# Designing a minibinder for a Pedobacter DUF1292 protein

The target is a DUF1292 domain-containing protein from Pedobacter.

Target sequence: MKSFDIQLLESHLTIEPQDNGTYRVMEGEDKLGVIYPEPTGDQVIWTTHDEMEFDFVQQIGELIAEHNM

Starting binder sequence: SSKAEELLKKVENFLEEILKKYDVSEEIKNELLGMYEELAEALSEASGSDAEAEKIYKDMKSDIYSAAPYLAEKQAEEAD

This is the structural model for those sequences.
Amino acid sequence: MKSFDIQLLESHLTIEPQDNGTYRVMEGEDKLGVIYPEPTGDQVIWTTHDEMEFDFVQQIGELIAEHNM
Amino acid sequence: SSKAEELLKKVENFLEEILKKYDVSEEIKNELLGMYEELAEALSEASGSDAEAEKIYKDMKSDIYSAAPYLAEKQAEEAD
């Protein structure tokens, strides 16, 4: 799966899709964490087990979803 | 016990909790065990350096801690 870049406010991030369906979030050489979509009722909640702010993760997830359309 | 062994045990405990909570397929179990074995091998190569072991742990646990619940939950939803 091919890496792609996103711009989120002042942050320029590289998204590295994993073969298992999760996404690594990189800022330059820094790994911020890994996130994945979790269906919750009729919605998708983007989830991480790393130290990342909830709203930031949701915004990244929305950009990933747009990229995957 | 070394730092590397301590860190590997933390990941083992996490995976055991996921495997107790979800009745995952052998395919998913083997994939998760493969990721665990890669971590174990990397940590064993860094066993002489606590700092290097911590760096490897932080990087590779990040992948495992997302893959395990994601794959297990996805399988459970598809089995409904």

All structures and binding outcomes here are computed predictions, and none has been measured.

## The contact with target E38

Problem: What does M35R/E73L do to the starting binder?

Solution: Predicted affinity falls sharply. Binder M35 originally grazes target N20, and binder E73 sits near the like-charged target E38. The variant has no reliable modelled pose, so its contacts cannot show which substitution is responsible.

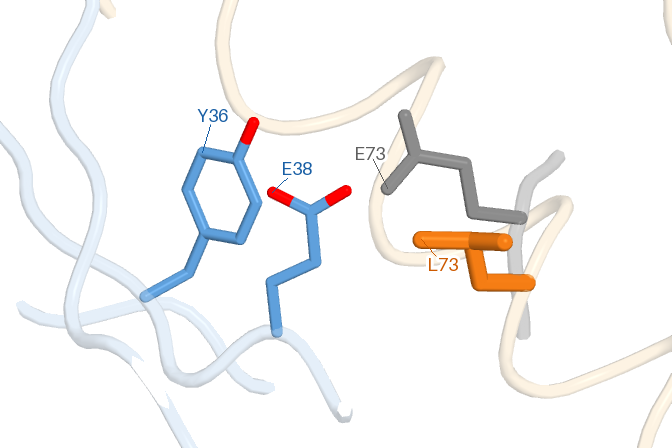
Binder E73L beside target Y36 and E38, with the old side chain gray, the new one orange and target residues blue. The close-ups each come from a single predicted structure, whose polar contacts are dashed; the discussion ignores those that don't recur across predictions.

Problem: How does E73Q/E77K compare with the start?

Solution: It ranks about the same and is not kept. Binder Q73 replaces the charge repulsion with a hydrogen bond to target E38, while binder K77 rests on target P39 as the glutamate did. The contacts do not explain why this friendlier chemistry brings no gain.

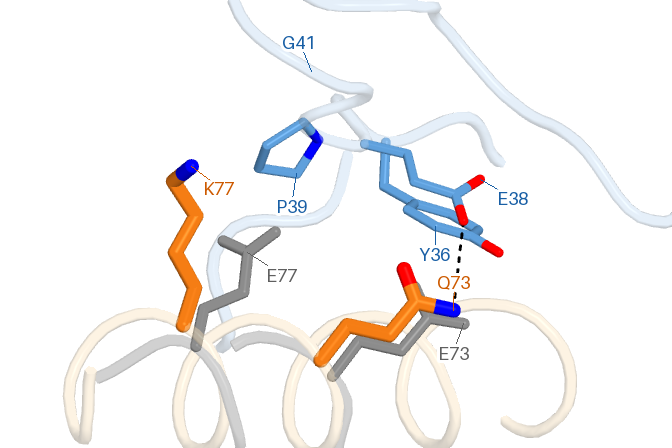
Binder E73Q/E77K with target Y36, E38 and P39.

Problem: What happens with S47E/E73K?

Solution: The design ranks higher and becomes the running best. Binder K73 forms a salt bridge with target E38, and binder Y65 gains a backbone hydrogen bond to target H49, as it also did in the previous design. Binder position 47 lies in a loop with no lasting target contact, so turning repulsion into attraction at 73 is the likelier cause.

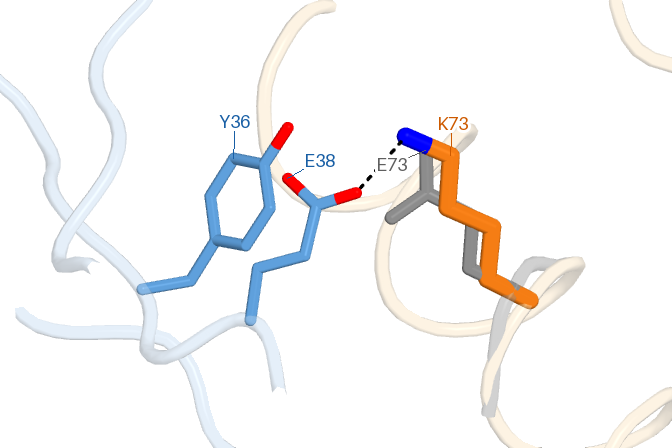
Binder E73K near target Y36 and E38.

## The surface around target V34 and Y36

Problem: With S47E/E73K in place, what does S66Y/K73N do?

Solution: It is predicted to impair binding severely, and no dependable pose emerges. Binder S66 had nestled against target V34 and Y36, where a tyrosine ring may not fit. Asparagine at binder position 73 also lacks the charge that paired with target E38.

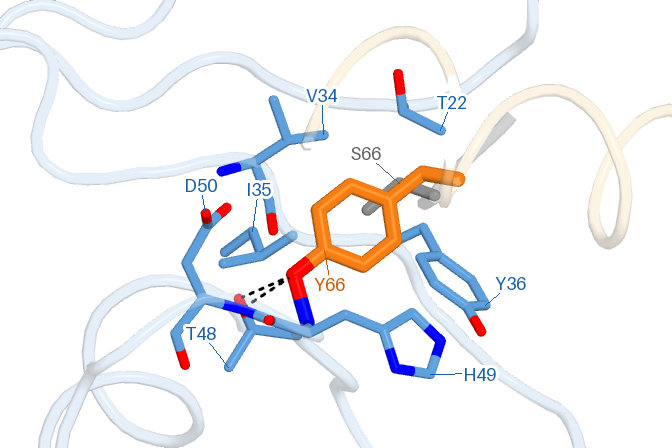
Binder S66Y among target T22, V34, Y36 and H49.

Problem: How does S66G/D80Q fare?

Solution: Predicted affinity rises, and both substitutions carry forward. Binder G66 gives up serine's hydrogen bond to the target V34 backbone and only brushes target T22, V34 and Y36. The backbone hydrogen bond from binder Y65 to target H49 also goes, and binder position 80 has no steady contact either way. The contacts do not explain the gain, though a smaller residue may let the helix settle more comfortably.

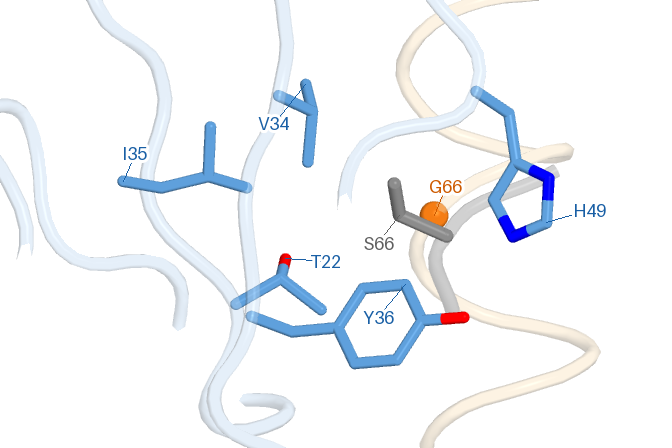
Binder S66G facing target T22, V34 and Y36.

## Target R24 and K31, and the binder's own fold

Problem: What is the effect of D63E/P69W?

Solution: The design ranks far lower and cannot be placed reliably. In the running best, binder D63 forms salt bridges with target R24 and K31, and binder P69 lies against target Y36 and H49. Glutamate's extra length could misalign the bridges, or tryptophan could crowd its neighbours.

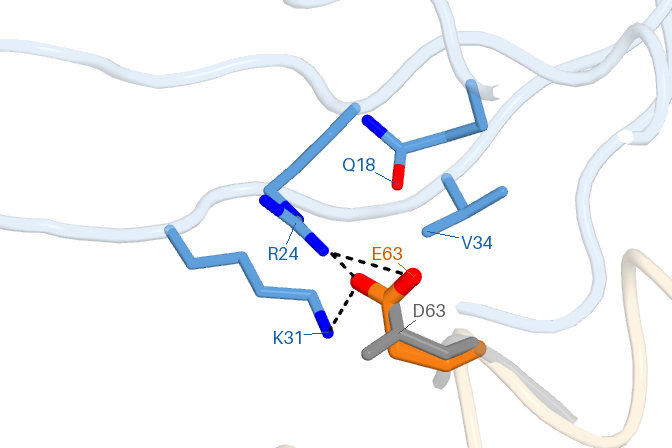
Binder D63E with target R24 and K31.

Problem: And D63M/Y65Q?

Solution: This pair is predicted to bind much more weakly, with an uncertain pose. Methionine cannot form salt bridges with target R24 and K31, and glutamine removes the binder ring that lay against target H49. Either loss could matter.

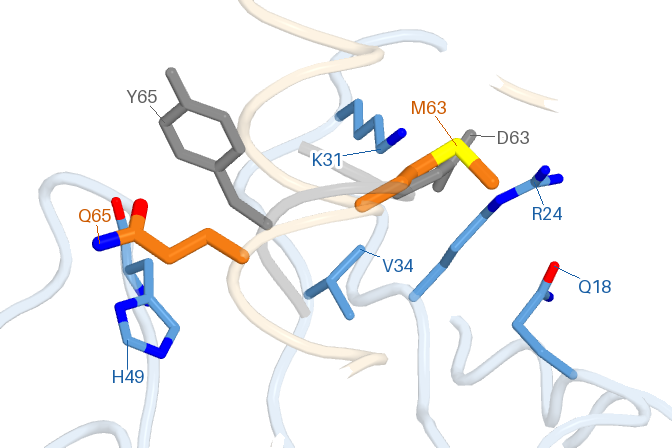
Binder D63M/Y65Q overlaid on the earlier pose, near target R24, K31 and H49.

Problem: Where does K9I/I64L rank?

Solution: It ranks far lower, with no convincing pose. Neither binder K9 nor I64 steadily touches the target, so the contacts offer no explanation. An effect on the binder's own fold is possible.

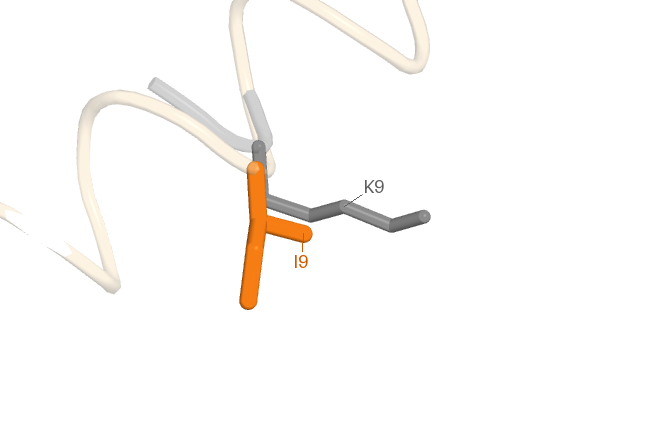
Binder K9I, with no target residue close enough to draw.

## The patch spanning target N20, T22 and Y36

Problem: What follows from A67I/Y70L?

Solution: Predicted affinity falls steeply, and the pose becomes uncertain. Binder Y70 had spread across target G21, T22, Y36 and P37, a surface leucine may cover poorly. Binder A67 had only skimmed target N20 and T22, but a branched isoleucine might crowd them.

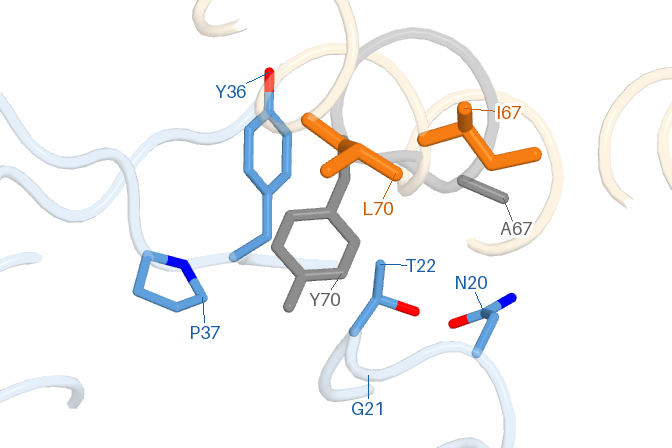
Binder A67I/Y70L overlaid on the earlier pose, with target N20, G21, T22, Y36 and P37.

Problem: What does G66A/P69D change?

Solution: The design is predicted to bind more tightly and becomes the running best. Binder A66 sits snugly against target T22, V34 and Y36, suggesting that a methyl group fills the space glycine left. Binder D69 hydrogen-bonds to target Y36, despite lying near the like-charged target E38. Elsewhere, binder F14, Y70 and K73 gain packing against target H49, N20 and E38, respectively. The credit cannot be divided between the substitutions.

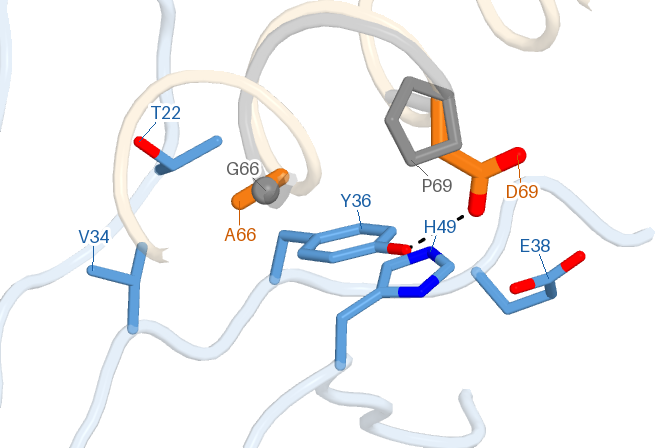
Binder G66A/P69D with target T22, V34, Y36, E38 and H49.

Problem: On that background, how does A66L/L71R do?

Solution: It ranks far lower and yields no trustworthy pose. Leucine may overfill the space that holds binder A66, as tyrosine may have earlier. Arginine also puts a long, charged side chain where binder L71 had rested on target N20.

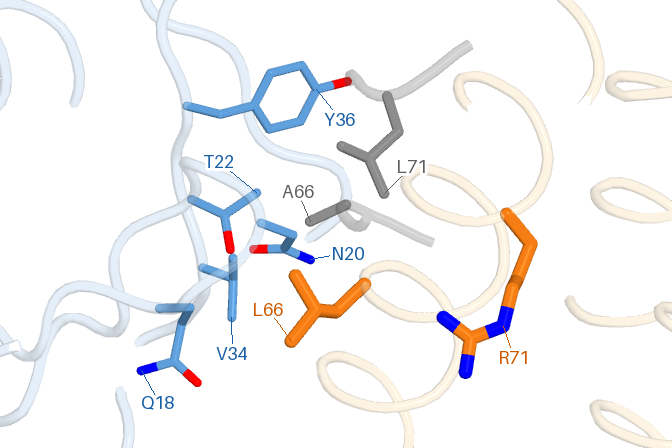
Binder A66L/L71R near target N20, T22, V34 and Y36.

## The loop at target H49 and D50, and its neighbours

Problem: What comes of Y65N/K74Y?

Solution: Predicted affinity drops a long way. Binder N65 still touches target H49, but binder Y74 loses lysine's contact with target P39. Binder F14 leaves target H49, and binder D59 loses its salt bridge to target K31. A new hydrogen bond between binder D69 and target H49 apparently cannot compensate.

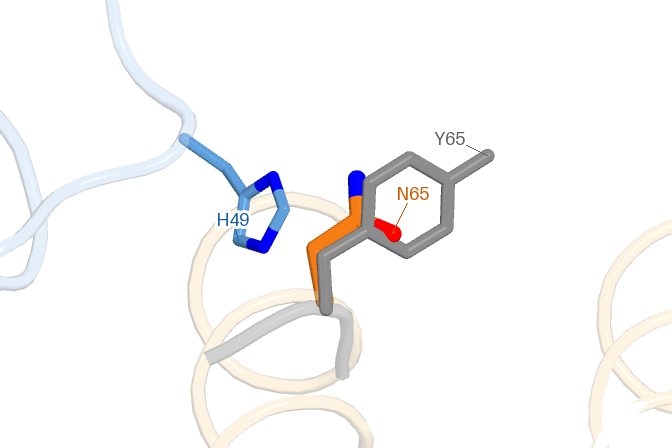
Binder Y65N beside target H49.

Problem: How does the binder respond to D63Q/D69K?

Solution: It is predicted to bind far more weakly, and its placement is unclear. Neutral glutamine gives up the charge pairing with target R24 and K31. Lysine might attract target E38, but it replaces the aspartate that hydrogen-bonded to target Y36.

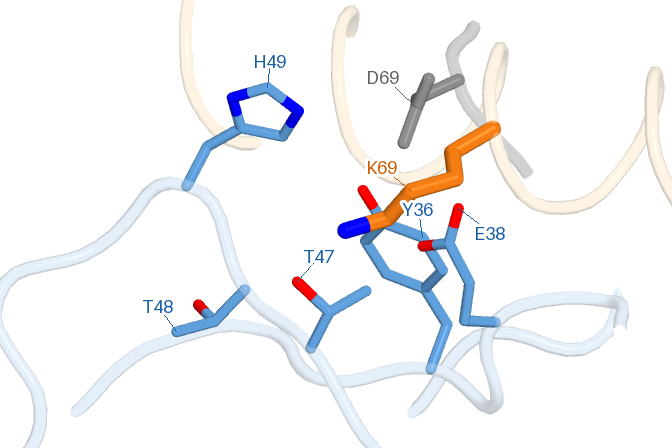
Binder D69K overlaid on the earlier pose, near target Y36, E38 and H49.

Problem: What about S62R/Y65D?

Solution: The design ranks far lower. Binder R62 turns serine's hydrogen bond to target D50 into a salt bridge, and binder D65 still meets target H49. However, binder F14 and A66 lose their packing against target H49 and T22, respectively, and binder D59 loses its backbone hydrogen bond to target K31. A poorer overall fit may outweigh the new charge pair.

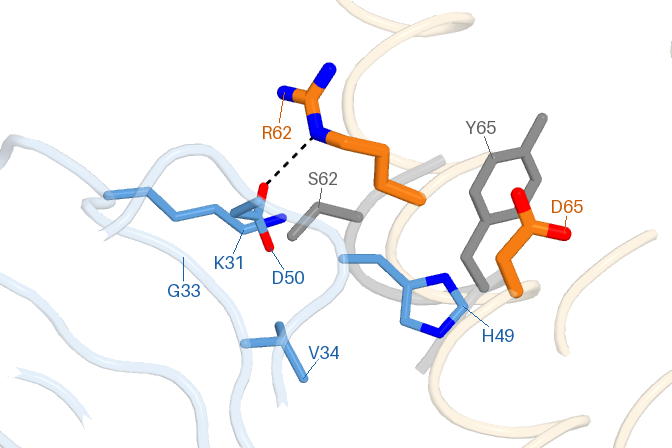
Binder S62R/Y65D with target K31, H49 and D50.

Problem: Which way does Y65R/A66G move the prediction?

Solution: Predicted affinity falls. Binder G66 only grazes the surface alanine covered. Binder R65 stays against target H49, but binder F14 loses that contact and binder D59 loses its salt bridge to target K31. New hydrogen bonds to target K31 and H49 seem insufficient to offset these losses.

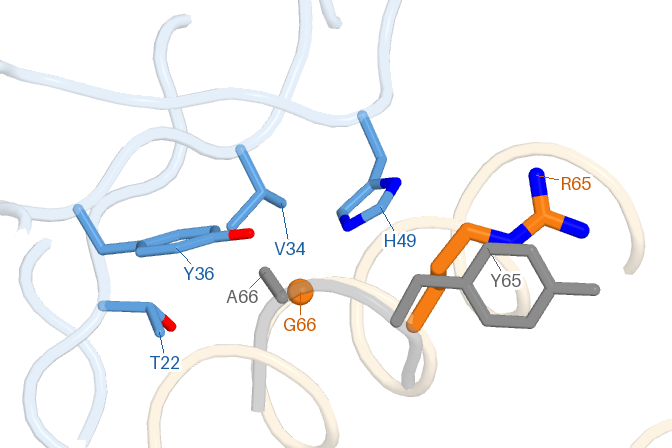
Binder Y65R/A66G facing target T22, V34, Y36 and H49.

Problem: How does S62A/K74T compare with the running best?

Solution: Predicted affinity is essentially unchanged, and the running best stays. Binder A62 cannot keep serine's hydrogen bond to target D50, binder T74 scarcely reaches target P39, and binder K73 loses packing against target E38. These contacts appear to contribute little.

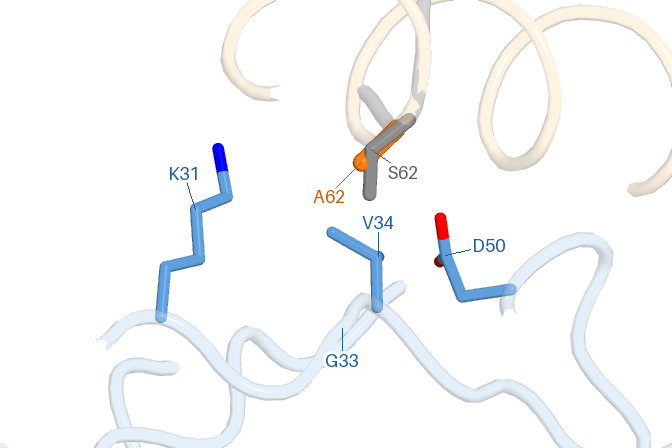
Binder S62A near target K31, V34 and D50.

## What this target wants from a binder

The best design overall carries S47E/S66A/P69D/E73K/D80Q. It ranks far higher than the start, and its interface is predicted with confidence.

Its sequence: SSKAEELLKKVENFLEEILKKYDVSEEIKNELLGMYEELAEALSEAEGSDAEAEKIYKDMKSDIYAAADYLAKKQAEEAQ

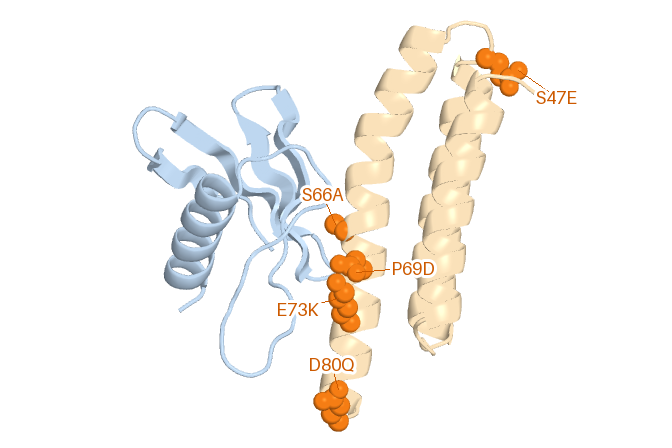
The whole final complex, with the target pale blue, the binder pale orange and side chains that differ from the start as orange spheres.

The predictions favor an interface carried by the binder's third helix, with binder F14 joining from the first. Because substitutions came in pairs, each position's preference is an inference.

For charge, they favor binder aspartates at 59, facing target K31, and at 63, facing target R24 and K31, plus a lysine at 73 opposite target E38. Between these, they favor a very small residue at binder position 66, with alanine fitting against target T22, V34 and Y36, and an aspartate at 69 that hydrogen-bonds to target Y36. For packing, they favor the aromatic binder Y65 against target H49, binder Y70 across the patch around target T22 and Y36, and binder L71 on target N20. Binder positions 62 and 74 appear to tolerate smaller side chains.

The predictions argue against bulk at binder position 66, tryptophan or lysine at 69, and replacing binder D63, Y65 or Y70. They also caution against assuming that an added salt bridge will help, or that residues away from the interface are free to change.